Side-chain changes in an antibody Fv modelled against an EfeO-type cupredoxin-like protein

The starting design was an antibody Fv placed against a bacterial EfeO-type cupredoxin-like domain-containing protein.

Target: MLGSDGDGTGSGETVHLNIPANASDRLAKGRDVPQIPDRITGTVGDTLLIRNRDRSTQVVAGYPISPGQTLRIPLNRAGNYETTCTAHADDSIEMVISE

Starting design: VH: QVQLVQSGAEVKKPGASVKVSCKASGYTFEAYPIHWVRQAPGQGLEWIGEFFALFDAANYNEKFKSKATMTVDTSTNTAYMELSSLRSEDTAVYYCASAIYSKRAGYFYYWGQGTLVTVSS VL: DIQMTQSPSSLSASVGDRVTITCSASSSISSVYWYQQKPGKAPKLLIYDTSKLQSGVPSRFSGSGSGTDYTFTISSLQPEDIATYYCQQAYNNYWTFGQGTKVEIK

Computed backbone of the complex, before any changes:
């Protein structure tokens, strides 16, 4: 796919991560949050869009995201990262950003 | 443990530039965003923006988009903010801050000690 | 931009008094943060997510609210609570602070 938006910023796909309303309740009971993947994949030029529908602040990629907030992270650098994700029991999520 | 140590006070003339540094230690610097906040004498707090080295991502307060430039040097764990075309109303204490997660404490906001920039003729 | 309007701008109260500070957002938000700042020092976070105490913060501090209206309370004012207090919102990691409330002991 060889497309870019008009200002030359690359493909600009949106990678969605939605934290469900019951995430903290499930985590408090020792249950997983099946909507949250173990790995996020993307390409340089994509945007990671995170919505926190939970009632507690959740941390994703080092960012605190307040209840009801949306965060947009431009993925400007390729790499494999292990970053903070409080919606997982081990507080981490892998991010794989290809060129 | 976690520390954010800023460069010393600066006195500048109108029209000059200044570059304030913020050296981080005690945590994985590139894994958390760095925020910049200013406070003019006797005034409140004003957010300038954030930079997240891991994603090479910047988010500026629109008011400061043409005034401030945020950069990092991951080899020295140092964040920089350059202010251009200084005016007397840019006189303020400039802070860096980062929110770092731990499972026990949740988020804890660490702040640098502040850097006074004085702009006078 | 979401603007945060804090009230009052200053207050004076006696040791042991209940102190209430309000913060009003220009549009609906989901949570606020509350900071304490003493002269010559960087701000210190007291409350996050509207009502959650930061580790090490005394239980006399509390927060509540929703939508556009948020409240910070000191249940029994102590001499060491003399400071300026700021509310803050962080929608989309774009920070906006209230203008501050200076609290003094009378």
């Amino acid at each position: 796919m060889l497309g870019s938006d008009g200002d030359g910023t690359g493909s600009g796909e949106t990678v969605h991560l939605n934290i469900p309303a019951n995430a903290s309740d499930r985590l408090a009971k020792g249950r997983d949050v099946p909507q949250i993947p173990d790995r996020i994949t993307g390409t340089v030029g994509d945007t990671l869009l995170i919505r926190n529908r939970d009632r507690s602040t959740q941390v994703v990629a080092g960012y605190p995201i307040s209840p009801g907030q949306t965060l947009r992270i431009p993925l400007n650098r390729a790499g494999n990262y292990e970053t903070t994700c409080t919606a997982h029991a081990d507080d981490s999520i892998e991010m794989v950003i290809s060129e | 443990q976690v520390q954010l140590v800023q460069s010393g006070a600066e006195v500048k003339k109108p029209g000059a530039s200044v570059k304030v540094s913020c050296k981080a230690s005690g945590y994985t610097f590139e894994a958390y965003p760095i925020h910049w906040v200013r406070q003019a004498p006797g005034q409140g707090l004003e957010w300038i923006g954030e930079f997240f080295a891991l994603f090479d991502a910047a988010n500026y307060n629109e008011k400061f988009k043409s005034k401030a430039t945020m950069t990092v040097d991951t080899s020295t764990n140092t964040a920089y903010m350059e202010l251009s075309s200084l005016r007397s109303e840019d006189t303020a204490v400039y802070y860096c801050a980062s929110a770092i997660y731990s499972k026990r404490a949740g988020y804890f906001y660490y702040w640098g000690q502040g850097t006074l920039v004085t702009v006078s003729s | 931009d979401i603007q945060m309007t804090q009230s009052p701008s200053s207050l004076s109260a006696s040791v042991g008094d209940r102190v209430t500070i309000t913060c009003s957002a220009s549009s609906s938000i989901s949570s606020v943060y509350w900071y304490q700042q003493k002269p010559g020092k960087a701000p210190k976070l007291l409350i996050y997510d509207t009502s959650k105490l930061q580790s090490g913060v005394p239980s006399r501090f509390s927060g509540s609210g929703s939508g556009t209206d948020y409240t910070f309370t000191i249940s029994s004012l102590q001499p060491e609570d003399i400071a300026t207090y700021y509310c803050q919102q962080a929608y989309n990691n774009y920070w906006t602070f209230g203008q501050g409330t200076k609290v003094e002991i009378k």

All structures and effects came from computational prediction, and none was confirmed by experiment. Binder residues are marked HC (heavy chain) or LC (light chain), and unmarked residues are the target's. Numbering is sequential along each chain.

In CDR-H2, HC Phe55 lay against Ala61, Ile73, Leu75 and Met95 and formed a backbone hydrogen bond with Asn76. HC Pro33, HC Glu50 and HC Phe52 surrounded Tyr63, while CDR-H3 reached Val59, Pro64, Thr84, Thr86 and Asp91. The LC added hydrogen bonds to Thr57, Ser66 and Pro67. Each candidate was compared with the parent, the best design up to that point.

1. HC A57V left predicted binding about level. This CDR-H2 residue rested on Pro74 as either alanine or valine, so the two extra methyl groups found no new partner. The starting design remained the parent.

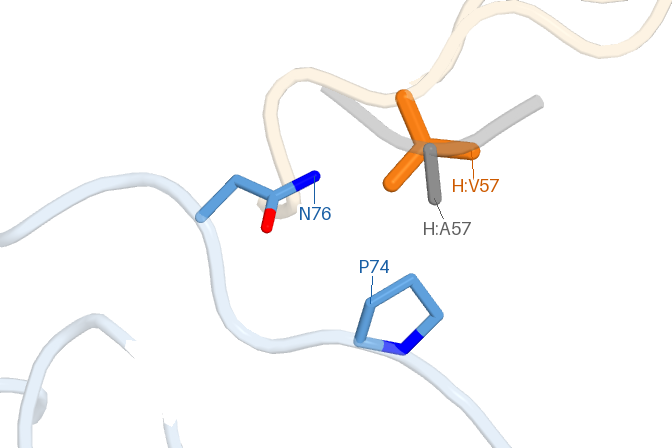
HC A57V near Pro74 and Asn76, with the old side chain in gray, the new one in orange and target residues in blue. Only one of the repeated predictions is pictured each time, with dashes for its possible hydrogen bonds; some don't hold up in repeat predictions, and the text doesn't count them.

2. HC E30I with HC A57V also made no clear predicted difference and was not kept. HC residue 30, in CDR-H1, had no steady contact in either form, and HC Val57 again met Pro74. The HC Leu54 backbone gained a hydrogen bond to Arg77, while HC Phe55 lost its bond with Asn76.

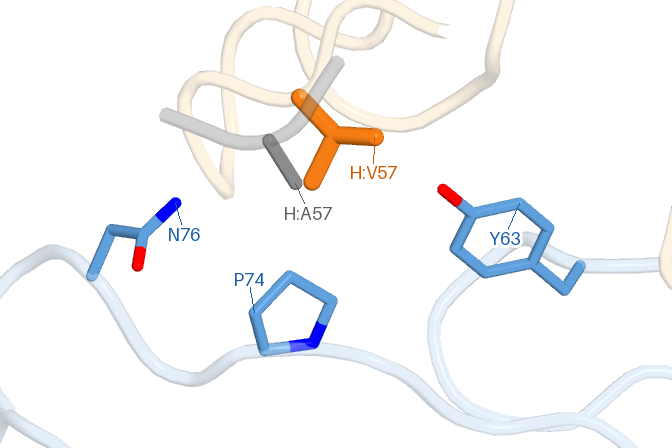
HC A57V with Tyr63, Pro74 and Asn76.

3. HC Y107L, LC A90Y and LC Y91T together gave a predicted gain. In CDR-H3, leucine kept the tyrosine's contact with Pro64 and added Val59, a plausible match between aliphatic groups. In CDR-L3, LC Tyr90 took over the packing against Gln69 that LC residue 91 gave up. LC Asn93 left Tyr63 and bonded to the Arg72 backbone. No single change could be credited, and all three entered the parent.

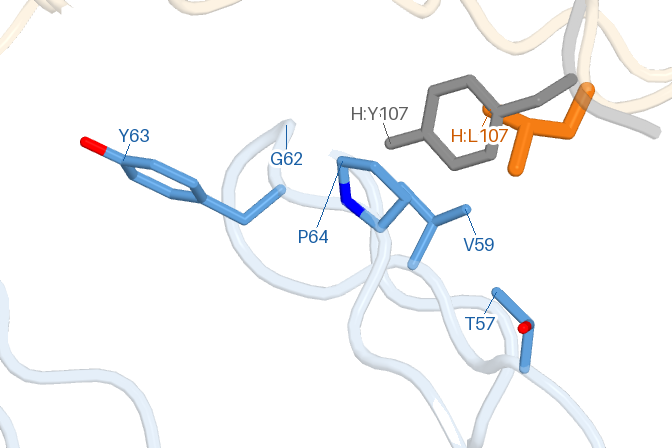
HC Y107L with Val59, Gly62, Tyr63 and Pro64.

4. A large predicted loss followed HC L107Q with LC Y33R. Glutamine only grazed Val59 and Pro64, where leucine had packed. In CDR-L1, arginine lost the tyrosine's hydrogen bond to Ser66 and scarcely reached Pro64. Either the weaker nonpolar contact or the missing bond could have been responsible, and the parent was retained.

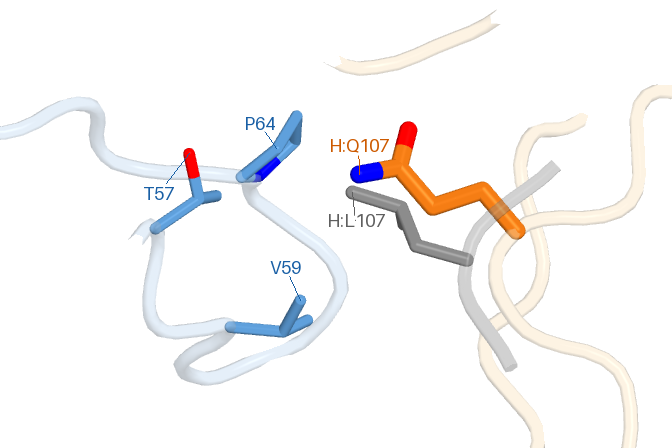
HC L107Q with Thr57, Val59 and Pro64.

5. HC P33L, HC F52Y and LC Y90G were predicted to be neutral as a set and were not adopted. HC Leu33 stayed on Tyr63, as proline had. HC Tyr52 also kept Tyr63 but exchanged Ala61 for Ile73. LC Gly90 replaced ring packing on Gln69 with a backbone hydrogen bond, suggesting that this ring was dispensable in that setting.

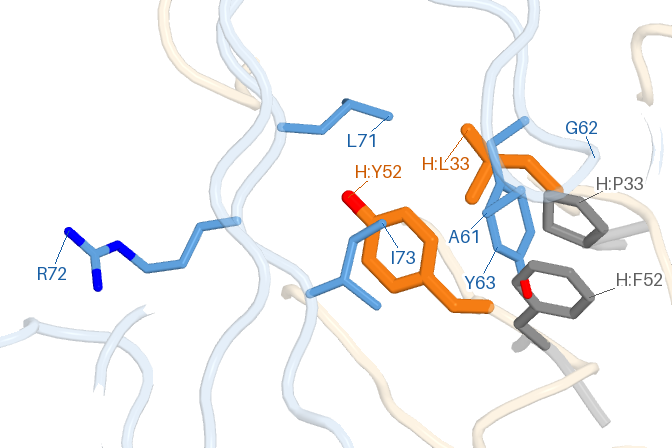
HC F52Y and HC P33L with Ala61, Gly62, Tyr63 and Ile73.

6. The candidate carrying HC P33N, HC E50V and HC Y109R showed a large predicted loss and was discarded. HC Asn33 bonded to the Gly62 backbone, but neither it nor HC Val50 kept the earlier packing on Tyr63. HC residue 109, in CDR-H3, lost its marginal contact with Pro64. The pose shifted and HC Tyr101 left Asp91. Uncovering the Tyr63 ring may have contributed.

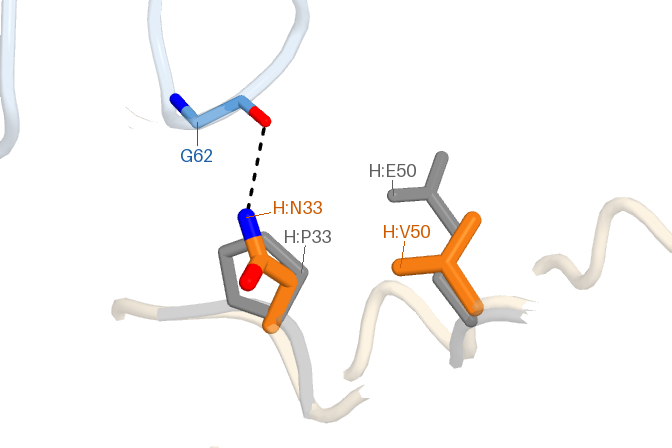
HC P33N and HC E50V near Gly62, with the old binder laid onto the new pose.

7. HC F55D, HC D56E and LC D49I caused a large predicted loss. HC Asp55 contacted Pro74 and bonded to Asn76, abandoning the phenylalanine's contacts with Ala61, Ile73, Leu75 and Met95. HC Glu56 formed a salt bridge with Arg77. In CDR-L2, LC Ile49 touched Thr57 without the aspartate's hydrogen bonds. The pose moved, and the new polar contacts probably could not replace the ring on that hydrophobic patch. The parent stood.

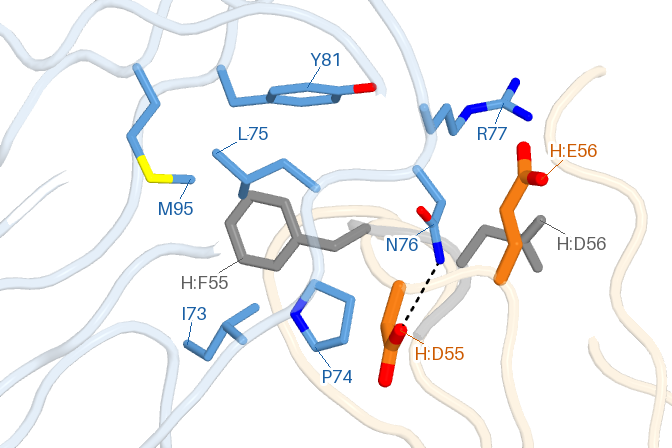
HC F55D and HC D56E with Ile73, Pro74, Leu75, Asn76, Arg77 and Met95.

8. Pairing LC Y33D with LC D49R produced a large predicted loss, so neither was kept. LC Asp33 made no steady contact where tyrosine had bonded to Ser66, perhaps because it was too short. LC Arg49 lay against Thr57 but lost both hydrogen bonds to it and the contact with Pro67. Like candidate 4, this one removed LC Tyr33, though neither tested that alone.

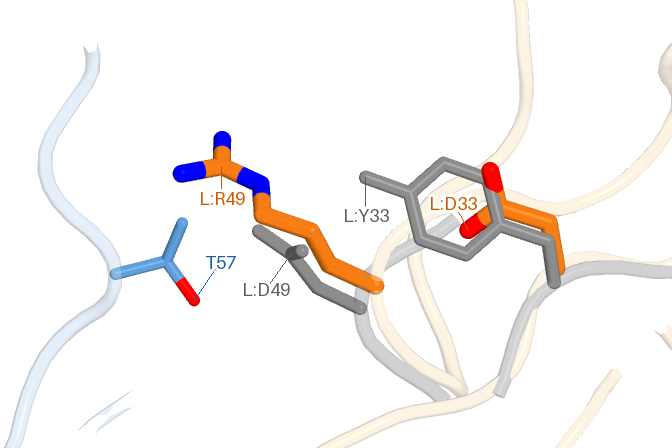
LC D49R and LC Y33D near Thr57, with the old binder laid onto the new pose.

9. HC F52H alone yielded a predicted gain and joined the parent. Phenylalanine had packed against Ala61 and Tyr63, whereas histidine stayed on Tyr63 and hydrogen-bonded to the Ala61 backbone. The imidazole probably suited this spot by combining a flat ring with a well-placed polar group. HC Phe55 also reached Tyr63, and the HC Leu54 backbone bonded to Arg77.

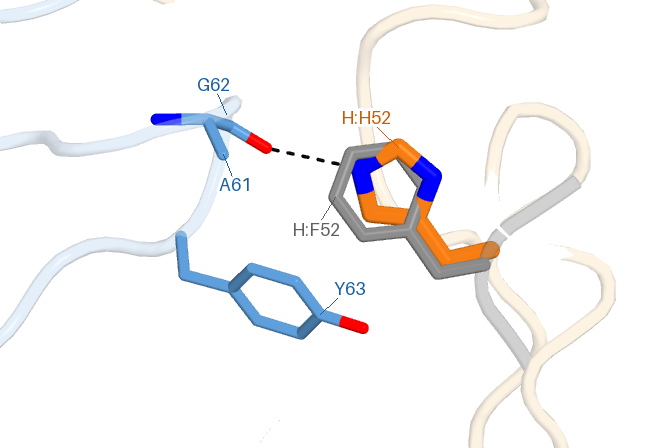
HC F52H with Ala61, Gly62 and Tyr63.

10. HC E30I, now on its own, had no clear predicted effect and was dropped. As in candidate 2, neither glutamate nor isoleucine touched the target steadily, which likely explained why removing the charge mattered little.

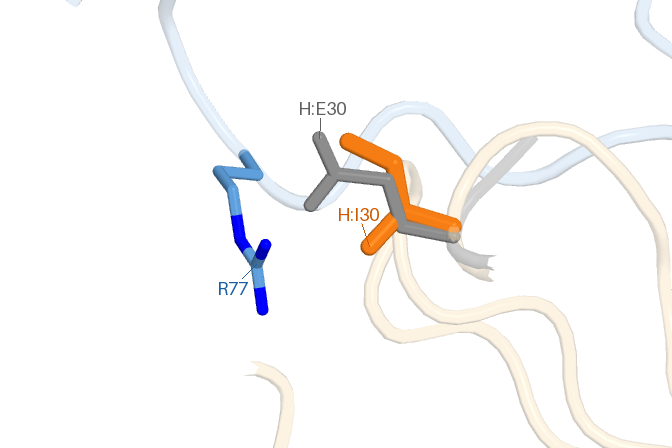
HC E30I near Arg77.

11. With HC L54E, predicted binding was essentially unchanged, as was the parent. This CDR-H2 residue still lay against Tyr81, and its backbone hydrogen bond moved from Arg77 to Tyr81. The methylene groups of glutamate may have supplied enough of the leucine's packing.

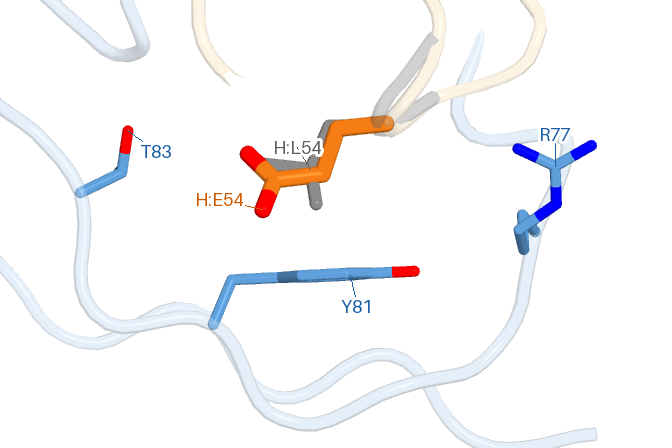
HC L54E with Arg77, Tyr81 and Thr83.

12. HC L54M brought neither a predicted gain nor a loss. Methionine made the same backbone switch, kept Tyr81 and added Thr83. The position thus appeared to accept quite different side chains able to lie along Tyr81, and leucine was retained.

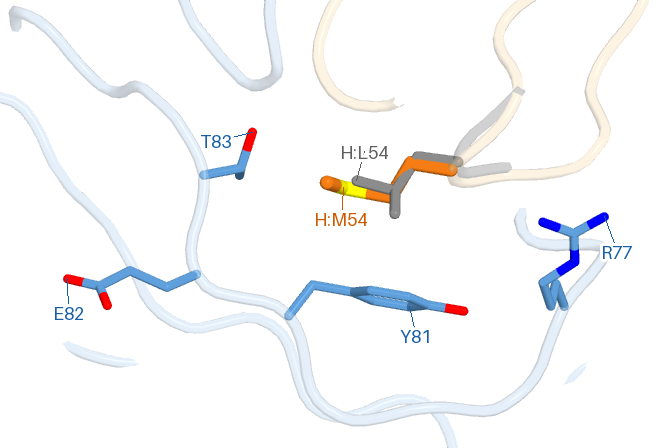
HC L54M with Arg77, Tyr81, Glu82 and Thr83.

13. Combining HC A57V with HC A99G gave a predicted gain, and both were carried forward. HC residue 57 stayed on Pro74. In CDR-H3, HC residue 99 lost its contact with Pro64 and, as glycine, only brushed Gly62. The pose shifted, bringing HC Glu30 onto Tyr81 and HC Ala31 onto Thr83 with a backbone hydrogen bond, while HC Pro33 left Tyr63. Valine had been neutral in an earlier parent, so glycine may have allowed the resettling, but it was not tested alone.

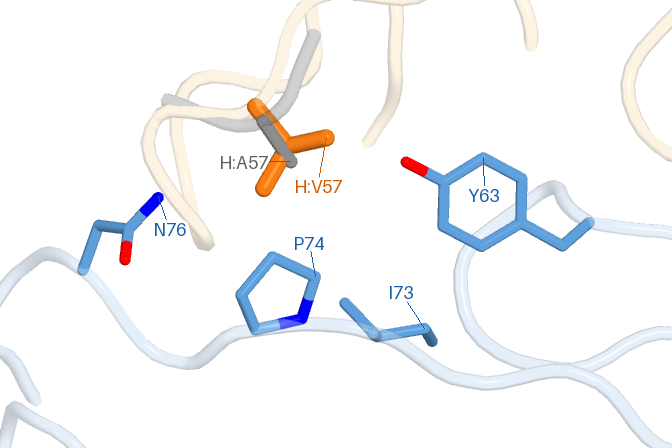
HC A57V with Tyr63, Ile73, Pro74 and Asn76.

14. No clear predicted difference came from HC Y101W with LC D49E, and both were set aside. Tryptophan kept the tyrosine's contacts with Val59, Thr84 and Thr86 and added Asp91, but HC residues 101 and 32 each lost a hydrogen bond to Thr84. Wider packing may have offset those bonds. LC residue 49 remained peripheral, grazing Val59 instead of Thr57.

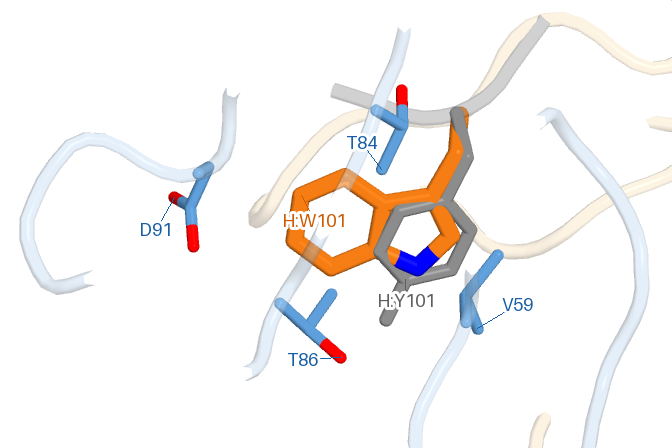
HC Y101W with Val59, Thr84, Thr86 and Asp91.

15. HC P33Q, LC S30I and LC D49Y led to a predicted loss and were not kept. HC Gln33 retained the proline's contact with Gly62, reached Tyr63 and bonded to the Ala61 and Gly62 backbones. LC Ile30 traded the serine's hydrogen bond to Ser66 for packing on Ser66 and Pro67, and LC Tyr49 settled against Thr57. HC Tyr32 and HC Tyr101 lost bonds to Thr84. With so much both added and removed, the contacts did not single out a cause.

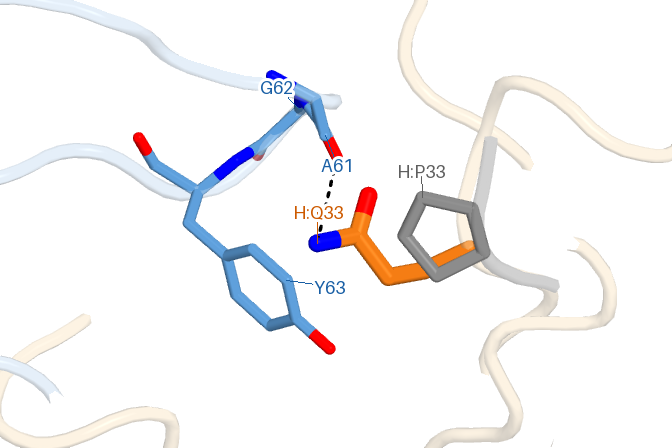
HC P33Q with Ala61, Gly62 and Tyr63.

16. HC P33D by itself resulted in a large predicted loss and was rejected. Aspartate lay against Tyr63, whereas proline had rested on Gly62. The pose shifted, undoing the contacts of HC Glu30 with Tyr81 and HC Ala31 with Thr83. A carboxylate was probably ill suited to this surface, consistent with the losses in the candidates bearing asparagine or glutamine here and the neutral result in the one bearing leucine.

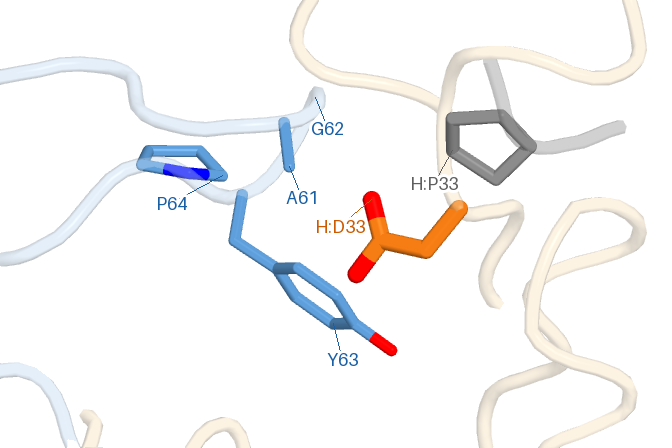
HC P33D with Ala61, Gly62, Tyr63 and Pro64.

The best design was candidate 13, carrying HC F52H, A57V, A99G and Y107L and LC A90Y and Y91T. It showed a large predicted gain over the start and a confidently modelled interface.

Final design: VH: QVQLVQSGAEVKKPGASVKVSCKASGYTFEAYPIHWVRQAPGQGLEWIGEFHALFDVANYNEKFKSKATMTVDTSTNTAYMELSSLRSEDTAVYYCASGIYSKRAGLFYYWGQGTLVTVSS VL: DIQMTQSPSSLSASVGDRVTITCSASSSISSVYWYQQKPGKAPKLLIYDTSKLQSGVPSRFSGSGSGTDYTFTISSLQPEDIATYYCQQYTNNYWTFGQGTKVEIK

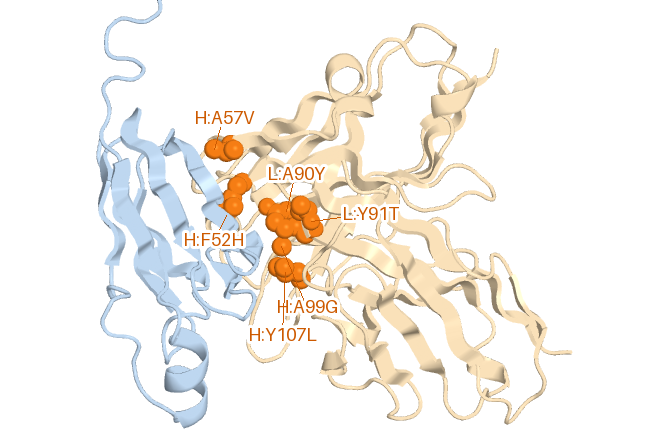
The whole final complex, with the target in pale blue, the binder in pale orange and side chains that differ from the start as orange spheres.

The predictions favored an interface carried mainly by the HC. At its core, the aromatic HC Phe55 covered Ala61, Tyr63, Ile73, Leu75 and Ile97, and CDR-H2 backbone bonds held Asn76 and Arg77. The best-isolated preference was for histidine at HC 52, packing on Tyr63 while bonding to the Ala61 backbone. Favored designs also had a nonpolar residue at HC 33, a large aromatic at HC 101 over Val59, Thr84 and Thr86, and, as parts of combined changes, leucine at HC 107 beside Pro64 and glycine at HC 99. CDR-H1 extended the interface along Tyr81, Thr83 and Thr84, while LC Ser30 bonded to Ser66 and LC Tyr90 and LC Trp95 flanked Pro64. HC 54 tolerated both substitutions tried.

The predictions argued most directly against aspartate at HC 33. Evidence from combined changes also weighed against other polar residues there, aspartate at HC 55, glutamine at HC 107, valine at HC 50 and charged replacements for LC Tyr33. New hydrogen bonds or salt bridges were not enough for a predicted gain in the candidates that stripped packing from Tyr63 or from the hydrophobic patch around Leu75.